The target was a TlpA family protein disulfide reductase from Sedimenticola, possibly a single domain of it, and the binder was an antibody Fv.

Target sequence: MQILKLLLLGLLLSLFSPAQGADLILPDLTGKDRALSEFRGKWVLINFWATWCPPCIEEMPELERFHAAHKDKDAMVVGVNMEDIELAELKEFVESMFISYPVLLAPSDGTTVLGRISALPTSLLISPQGELIERRIGSVTEEMIEQMIERHSNDLKQVKNSNN

Starting design: VH: EVQLQESGPGLVKPSETLSLTCTVSGFSVKSSIISWVRQPPGKGLEWLGVMLAKGLKAYNSVFKSRLTISKDNSKNQVSLKLSSVTAADTAVYYCARLDRKLFSLAYWGQGTLVTVSS VL: DIVLTQSPDSLAVSLGERATINCRASESLSAYGNNYLHWFQQKPGQPPKLLIYRASNRASGIPDRFSGSGSRTDFTLTISSLQAEDVAVYYCHQNYSQRWTFGGGTKVEIK

The site centred on target W52 and the adjoining helix, which carries P54, P55, I57, E58 and P61. It was flanked by the acidic M82–I85 loop and by loops around A106 and L120. Numbering runs sequentially along each chain, and binder residues are marked heavy or light. Nothing was measured in a lab: all structures and outcomes were computed. Each variant was compared with the baseline, the best design up to that point.

Light S97→D changed a CDR-L3 serine that had no lasting contact with the target. The binder was predicted to attach about as firmly as before. Aspartate found no partner either, and the baseline stood.

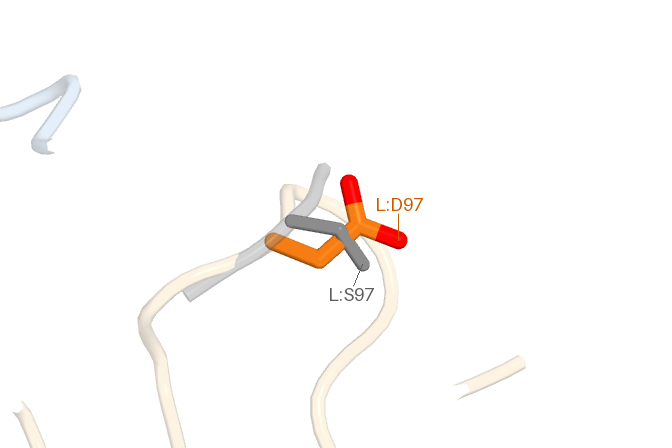
Light S97→D, with the old side chain in gray and the new in orange; target residues, blue in these close-ups, are too distant to appear. Dashes in these pictures mark polar contacts in a single prediction; the text goes by what most predictions agree on, which may be fewer bonds.

Heavy F103→Y added a hydroxyl to a CDR-H3 ring lying against target W52. The modelled complex was about as stable as the baseline. Tyrosine kept that contact and hydrogen-bonded to the target T51 backbone, perhaps only repaying the cost of taking its hydroxyl out of water. It was not retained.

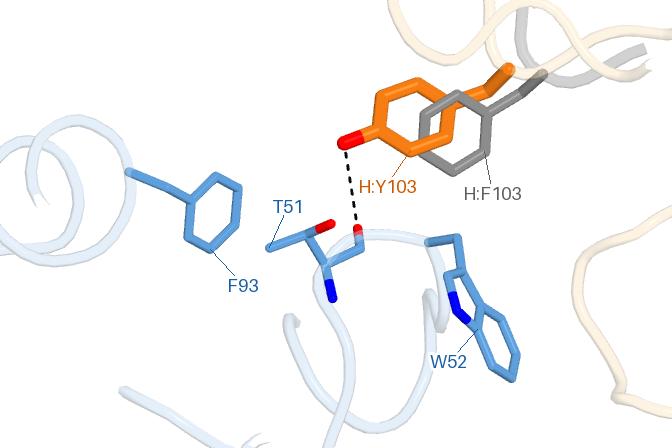
Heavy F103→Y with target T51, W52 and F93.

Light Y36→S + Y96→N replaced tyrosines in CDR-L1 and CDR-L3. Both touched target P54, and light Y96 also met P55 and hydrogen-bonded to E58. The pair made the binder far less sticky in the prediction and was dropped. No reliable binding arrangement emerged. Aromatic rings stack well on proline, and small polar residues probably could not substitute, though the two effects were inseparable.

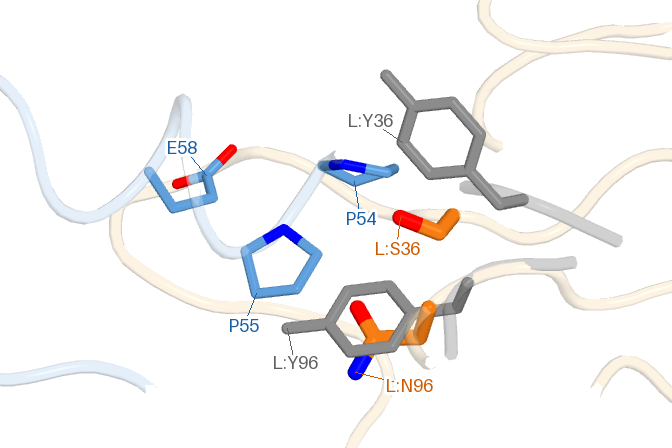
Light Y36→S + Y96→N with target P54, P55 and E58.

Light Q98→W altered a CDR-L3 glutamine that touched target A119 and L120 and hydrogen-bonded to the L120 backbone. It weakened the computed interaction. Tryptophan reached target W52, A119 and L120 but lost the hydrogen bond, while heavy L56 lost W52. New contacts between heavy A53 and K54 and the target apparently did not compensate, so glutamine stayed.

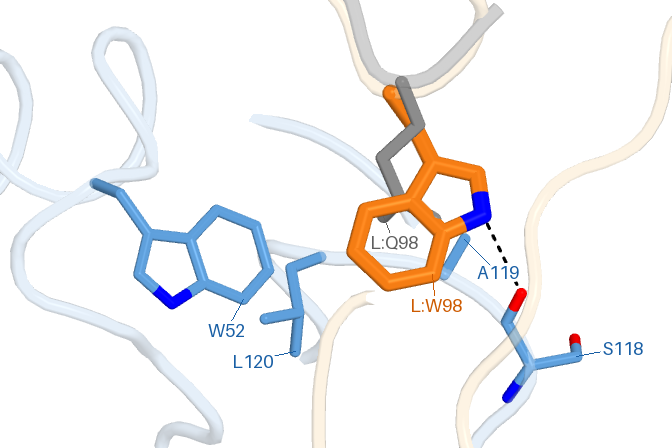
Light Q98→W with target W52, S118, A119 and L120.

Light Y32→M replaced a CDR-L1 ring resting on target I57, P61 and M97. The predicted interface was more stable, and this became the baseline. Methionine touched target I57, E58 and P61, its backbone hydrogen-bonded to E58, and light A31 also reached E58. A flexible side chain may have settled against the helix more easily than a rigid ring.

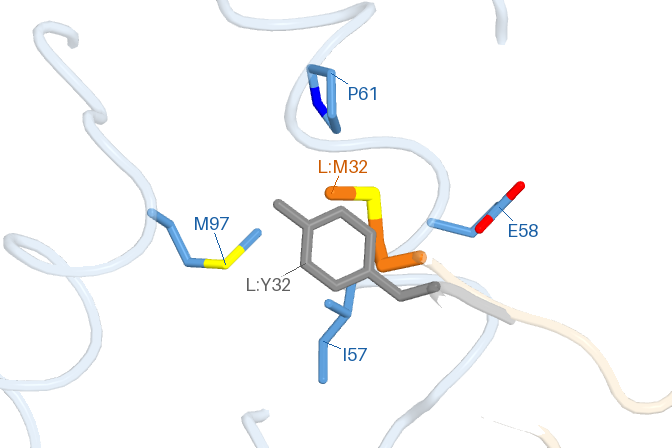
Light Y32→M with target I57, E58, P61 and M97.

Heavy F103→Y + light Y96→A changed one ring that now touched target W52 and P54 and another that covered P54 and P55. This variant was expected to attach less firmly and was set aside. Heavy Y103 kept only W52, and light A96 merely grazed the prolines. Heavy R100 gained a salt bridge to target E83, but heavy A53 and L56 each lost a contact. Since heavy F103→Y had been neutral on the earlier baseline, uncovering the prolines was the likelier cause.

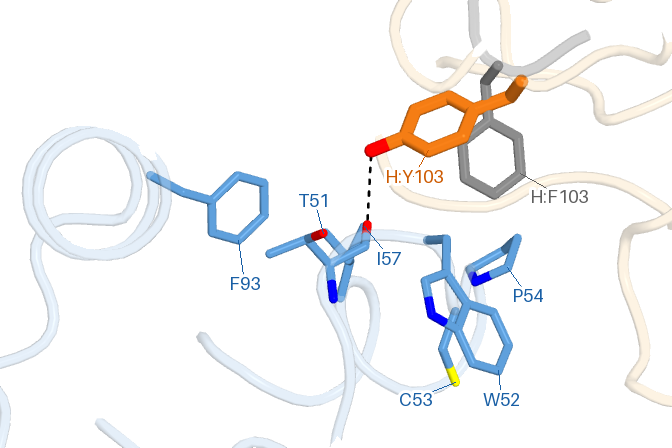
Heavy F103→Y with target T51, W52, C53, P54, I57 and F93.

Heavy L52→F enlarged a CDR-H2 residue in contact with target W52. The complex was computed to be more stable, and the substitution was carried forward. The partner was still W52, so the gain plausibly came from an aromatic ring fitting the indole better than leucine had.

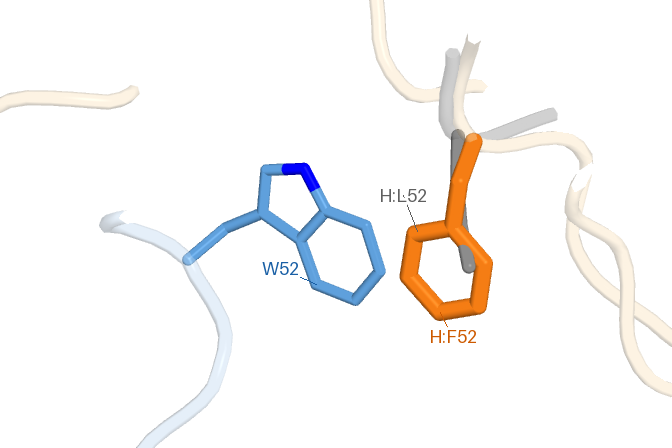
Heavy L52→F with target W52.

Light A31→H + Y36→V changed two CDR-L1 residues touching target P54. The modelled binder became much less sticky, with no dependable placement on the target, and the baseline was kept. Histidine may have crowded the helix, valine may have left the proline uncovered, or both.

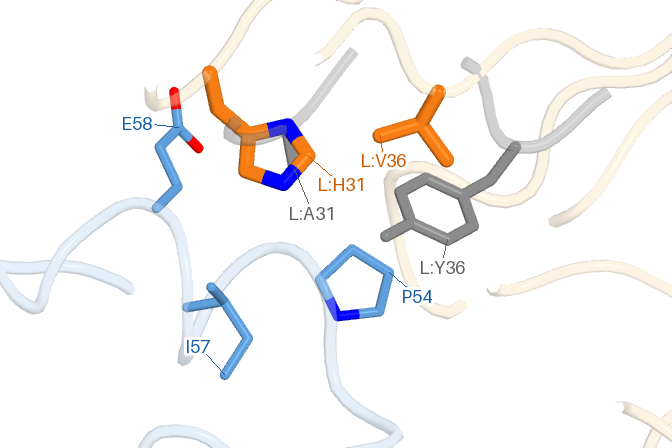
Light A31→H + Y36→V with target P54, I57 and E58.

Light Y36→R + Y96→F again changed the tyrosines over target P54 and P55. The pair greatly weakened the predicted interaction and was discarded. The antibody sat differently, with light R36 hydrogen-bonded to the target I99 backbone and light F96 against target K71 and S100. As phenylalanine preserved a ring, placing a charge beside the prolines was the more suspect change, although neither was tested alone.

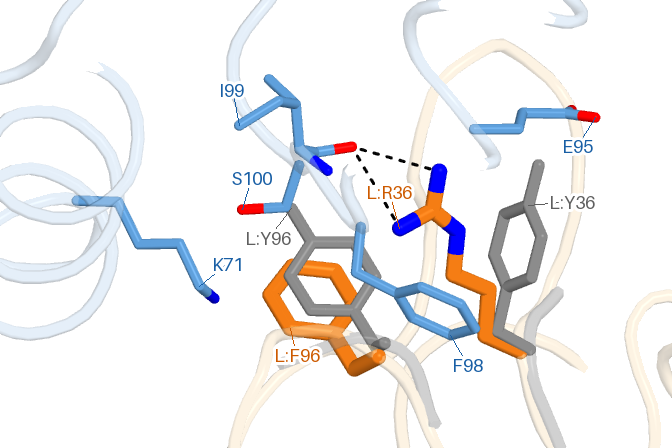
Light Y36→R + Y96→F, with the old binder laid onto the new pose, beside target K71, E95, F98, I99 and S100.

Heavy K54→L replaced a CDR-H2 lysine that touched target M82, E83, P107 and S108, formed a salt bridge with D84 and hydrogen-bonded to the A106 backbone. The computed interface was about as stable as before, and lysine remained. Leucine kept only M82, E83 and S108, which suggested that packing mattered more here than the polar bonds.

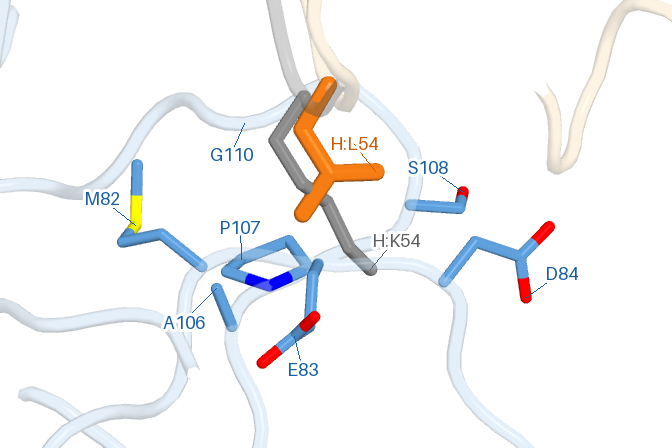
Heavy K54→L with target M82, E83, D84, A106, P107, S108 and G110.

Heavy I33→N + light Y96→G changed a CDR-H1 isoleucine on target W52 and the ring over P54 and P55. The binder was predicted to hold far less firmly, and the pair was rejected. No convincing pose was found. Nonpolar cover was probably lost at both spots, and glycine may also have loosened CDR-L3.

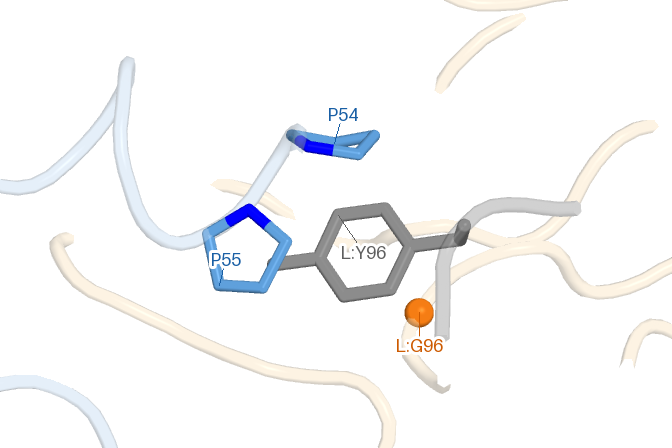
Light Y96→G with target P54 and P55.

Heavy A53→S + L98→W combined a CDR-H2 alanine that only brushed target M82, E83 and D84 with a CDR-H3 leucine lacking any consistent contact. The modelled complex was more stable and became the baseline. Serine hydrogen-bonded to the target M82 backbone, and tryptophan reached target W52. Either could have helped, and this variant alone could not separate them.

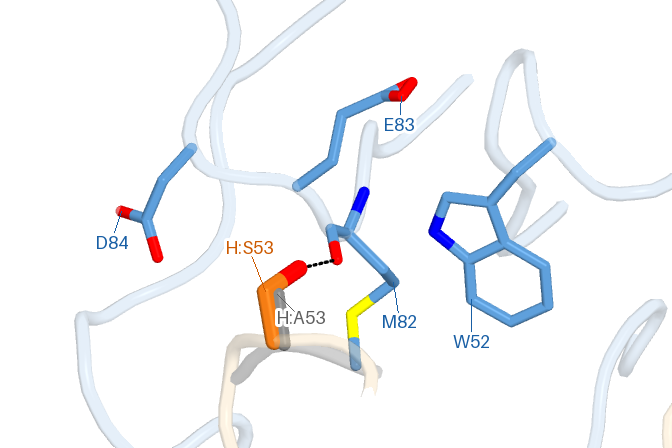
Heavy A53→S with target W52, M82, E83 and D84.

Heavy R100→I replaced a CDR-H3 arginine that formed salt bridges with target E83 and E89, hydrogen-bonded to T51 and lay against I85. Predicted stickiness fell sharply, so arginine stayed. Isoleucine scarcely reached T51, I85 and E89, and a regained hydrogen bond from light Y96 to target E58 did not make up for it. This acidic patch appeared to need a long, positively charged side chain.

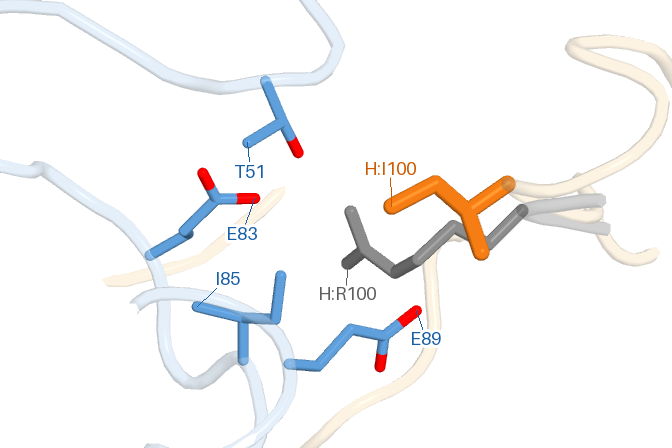
Heavy R100→I with target T51, E83, I85 and E89.

Heavy F52→Y added a hydroxyl to the CDR-H2 ring on target W52. It left the computed interaction essentially unchanged and was not adopted. Tyrosine made the same contact, consistent with the ring being the useful part.

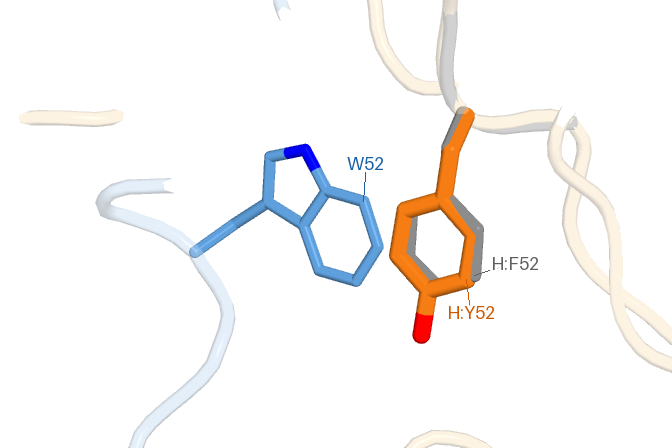
Heavy F52→Y with target W52.

Light M32→R changed the methionine that lay on target I57, E58 and P61 and hydrogen-bonded to E58 through its backbone. The predicted interface was similarly stable, and methionine was kept. Arginine touched I57, P61 and M97, as the original tyrosine had, without the hydrogen bond. Contacts alone therefore did not explain the preference here; a long, flexible chain may have been what counted.

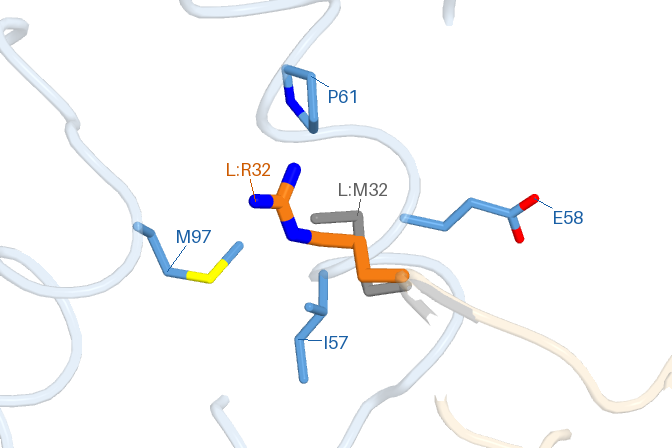
Light M32→R with target I57, E58, P61 and M97.

Heavy A58→S changed a CDR-H2 residue with no persistent target contact. The binder was expected to attach about equally firmly. Serine likewise stayed clear of the target, and the baseline held.

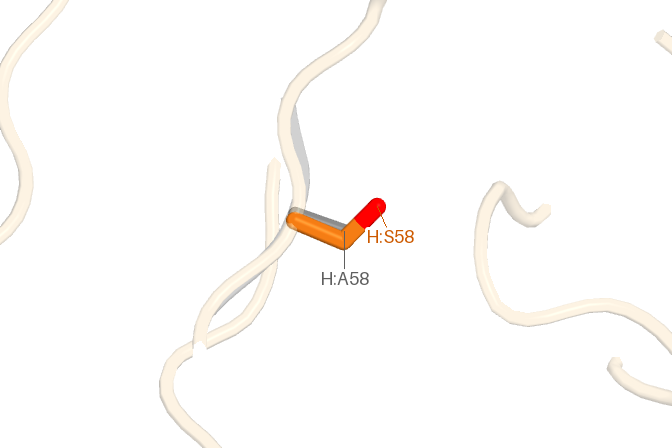
Heavy A58→S, with no target residue near enough to be drawn.

Heavy S53→A reverted the serine that hydrogen-bonded to the target M82 backbone. The modelled complex was about as stable, and serine remained. Alanine rested against target E83 and D84 instead. With that hydrogen bond apparently dispensable, heavy L98→W was the probable source of the earlier paired gain.

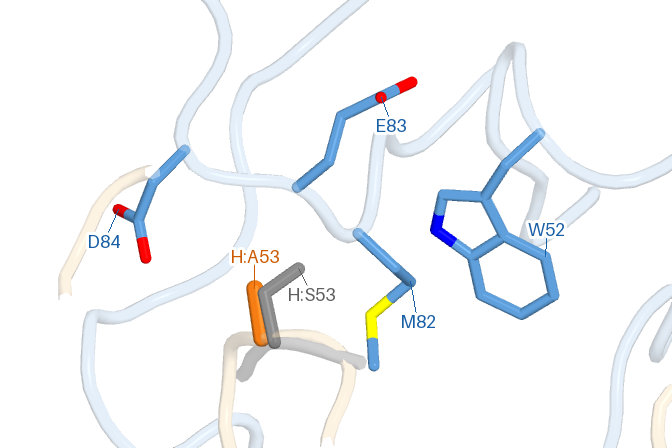
Heavy S53→A with target W52, M82, E83 and D84.

The best design carried light Y32→M and heavy L52→F + A53→S + L98→W. It was predicted, with a confidently modelled interface, to bind far better than the starting design.

Final design: VH: EVQLQESGPGLVKPSETLSLTCTVSGFSVKSSIISWVRQPPGKGLEWLGVMFSKGLKAYNSVFKSRLTISKDNSKNQVSLKLSSVTAADTAVYYCARWDRKLFSLAYWGQGTLVTVSS VL: DIVLTQSPDSLAVSLGERATINCRASESLSAMGNNYLHWFQQKPGQPPKLLIYRASNRASGIPDRFSGSGSRTDFTLTISSLQAEDVAVYYCHQNYSQRWTFGGGTKVEIK

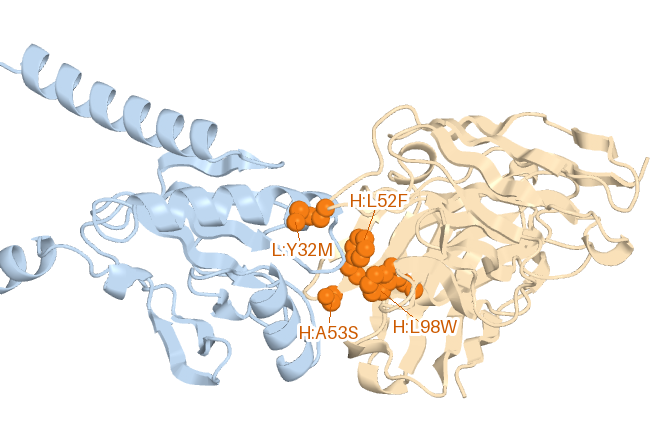
The final complex, with the target pale blue, the binder pale orange and the side chains that differ from the start as orange spheres.

The predictions favored surrounding target W52 with nonpolar side chains: aromatics at heavy 52, 98 and 103, supported by heavy I33 and L56. They also favored arginine at heavy 100 facing target E83 and E89, a long flexible residue at light 32 along the helix, and glutamine at light 98 bonding to the target L120 backbone. The tyrosines at light 36 and 96, over the target prolines, looked worth preserving: every variant replacing either fared worse, though each carried another substitution too. Heavy 53, 54 and 58 and light 97 tolerated the changes tried, and extra hydroxyls brought no clear benefit. The changes to avoid, as modelled, were stripping the rings from the prolines, removing the long cation at heavy 100 and putting tryptophan at light 98.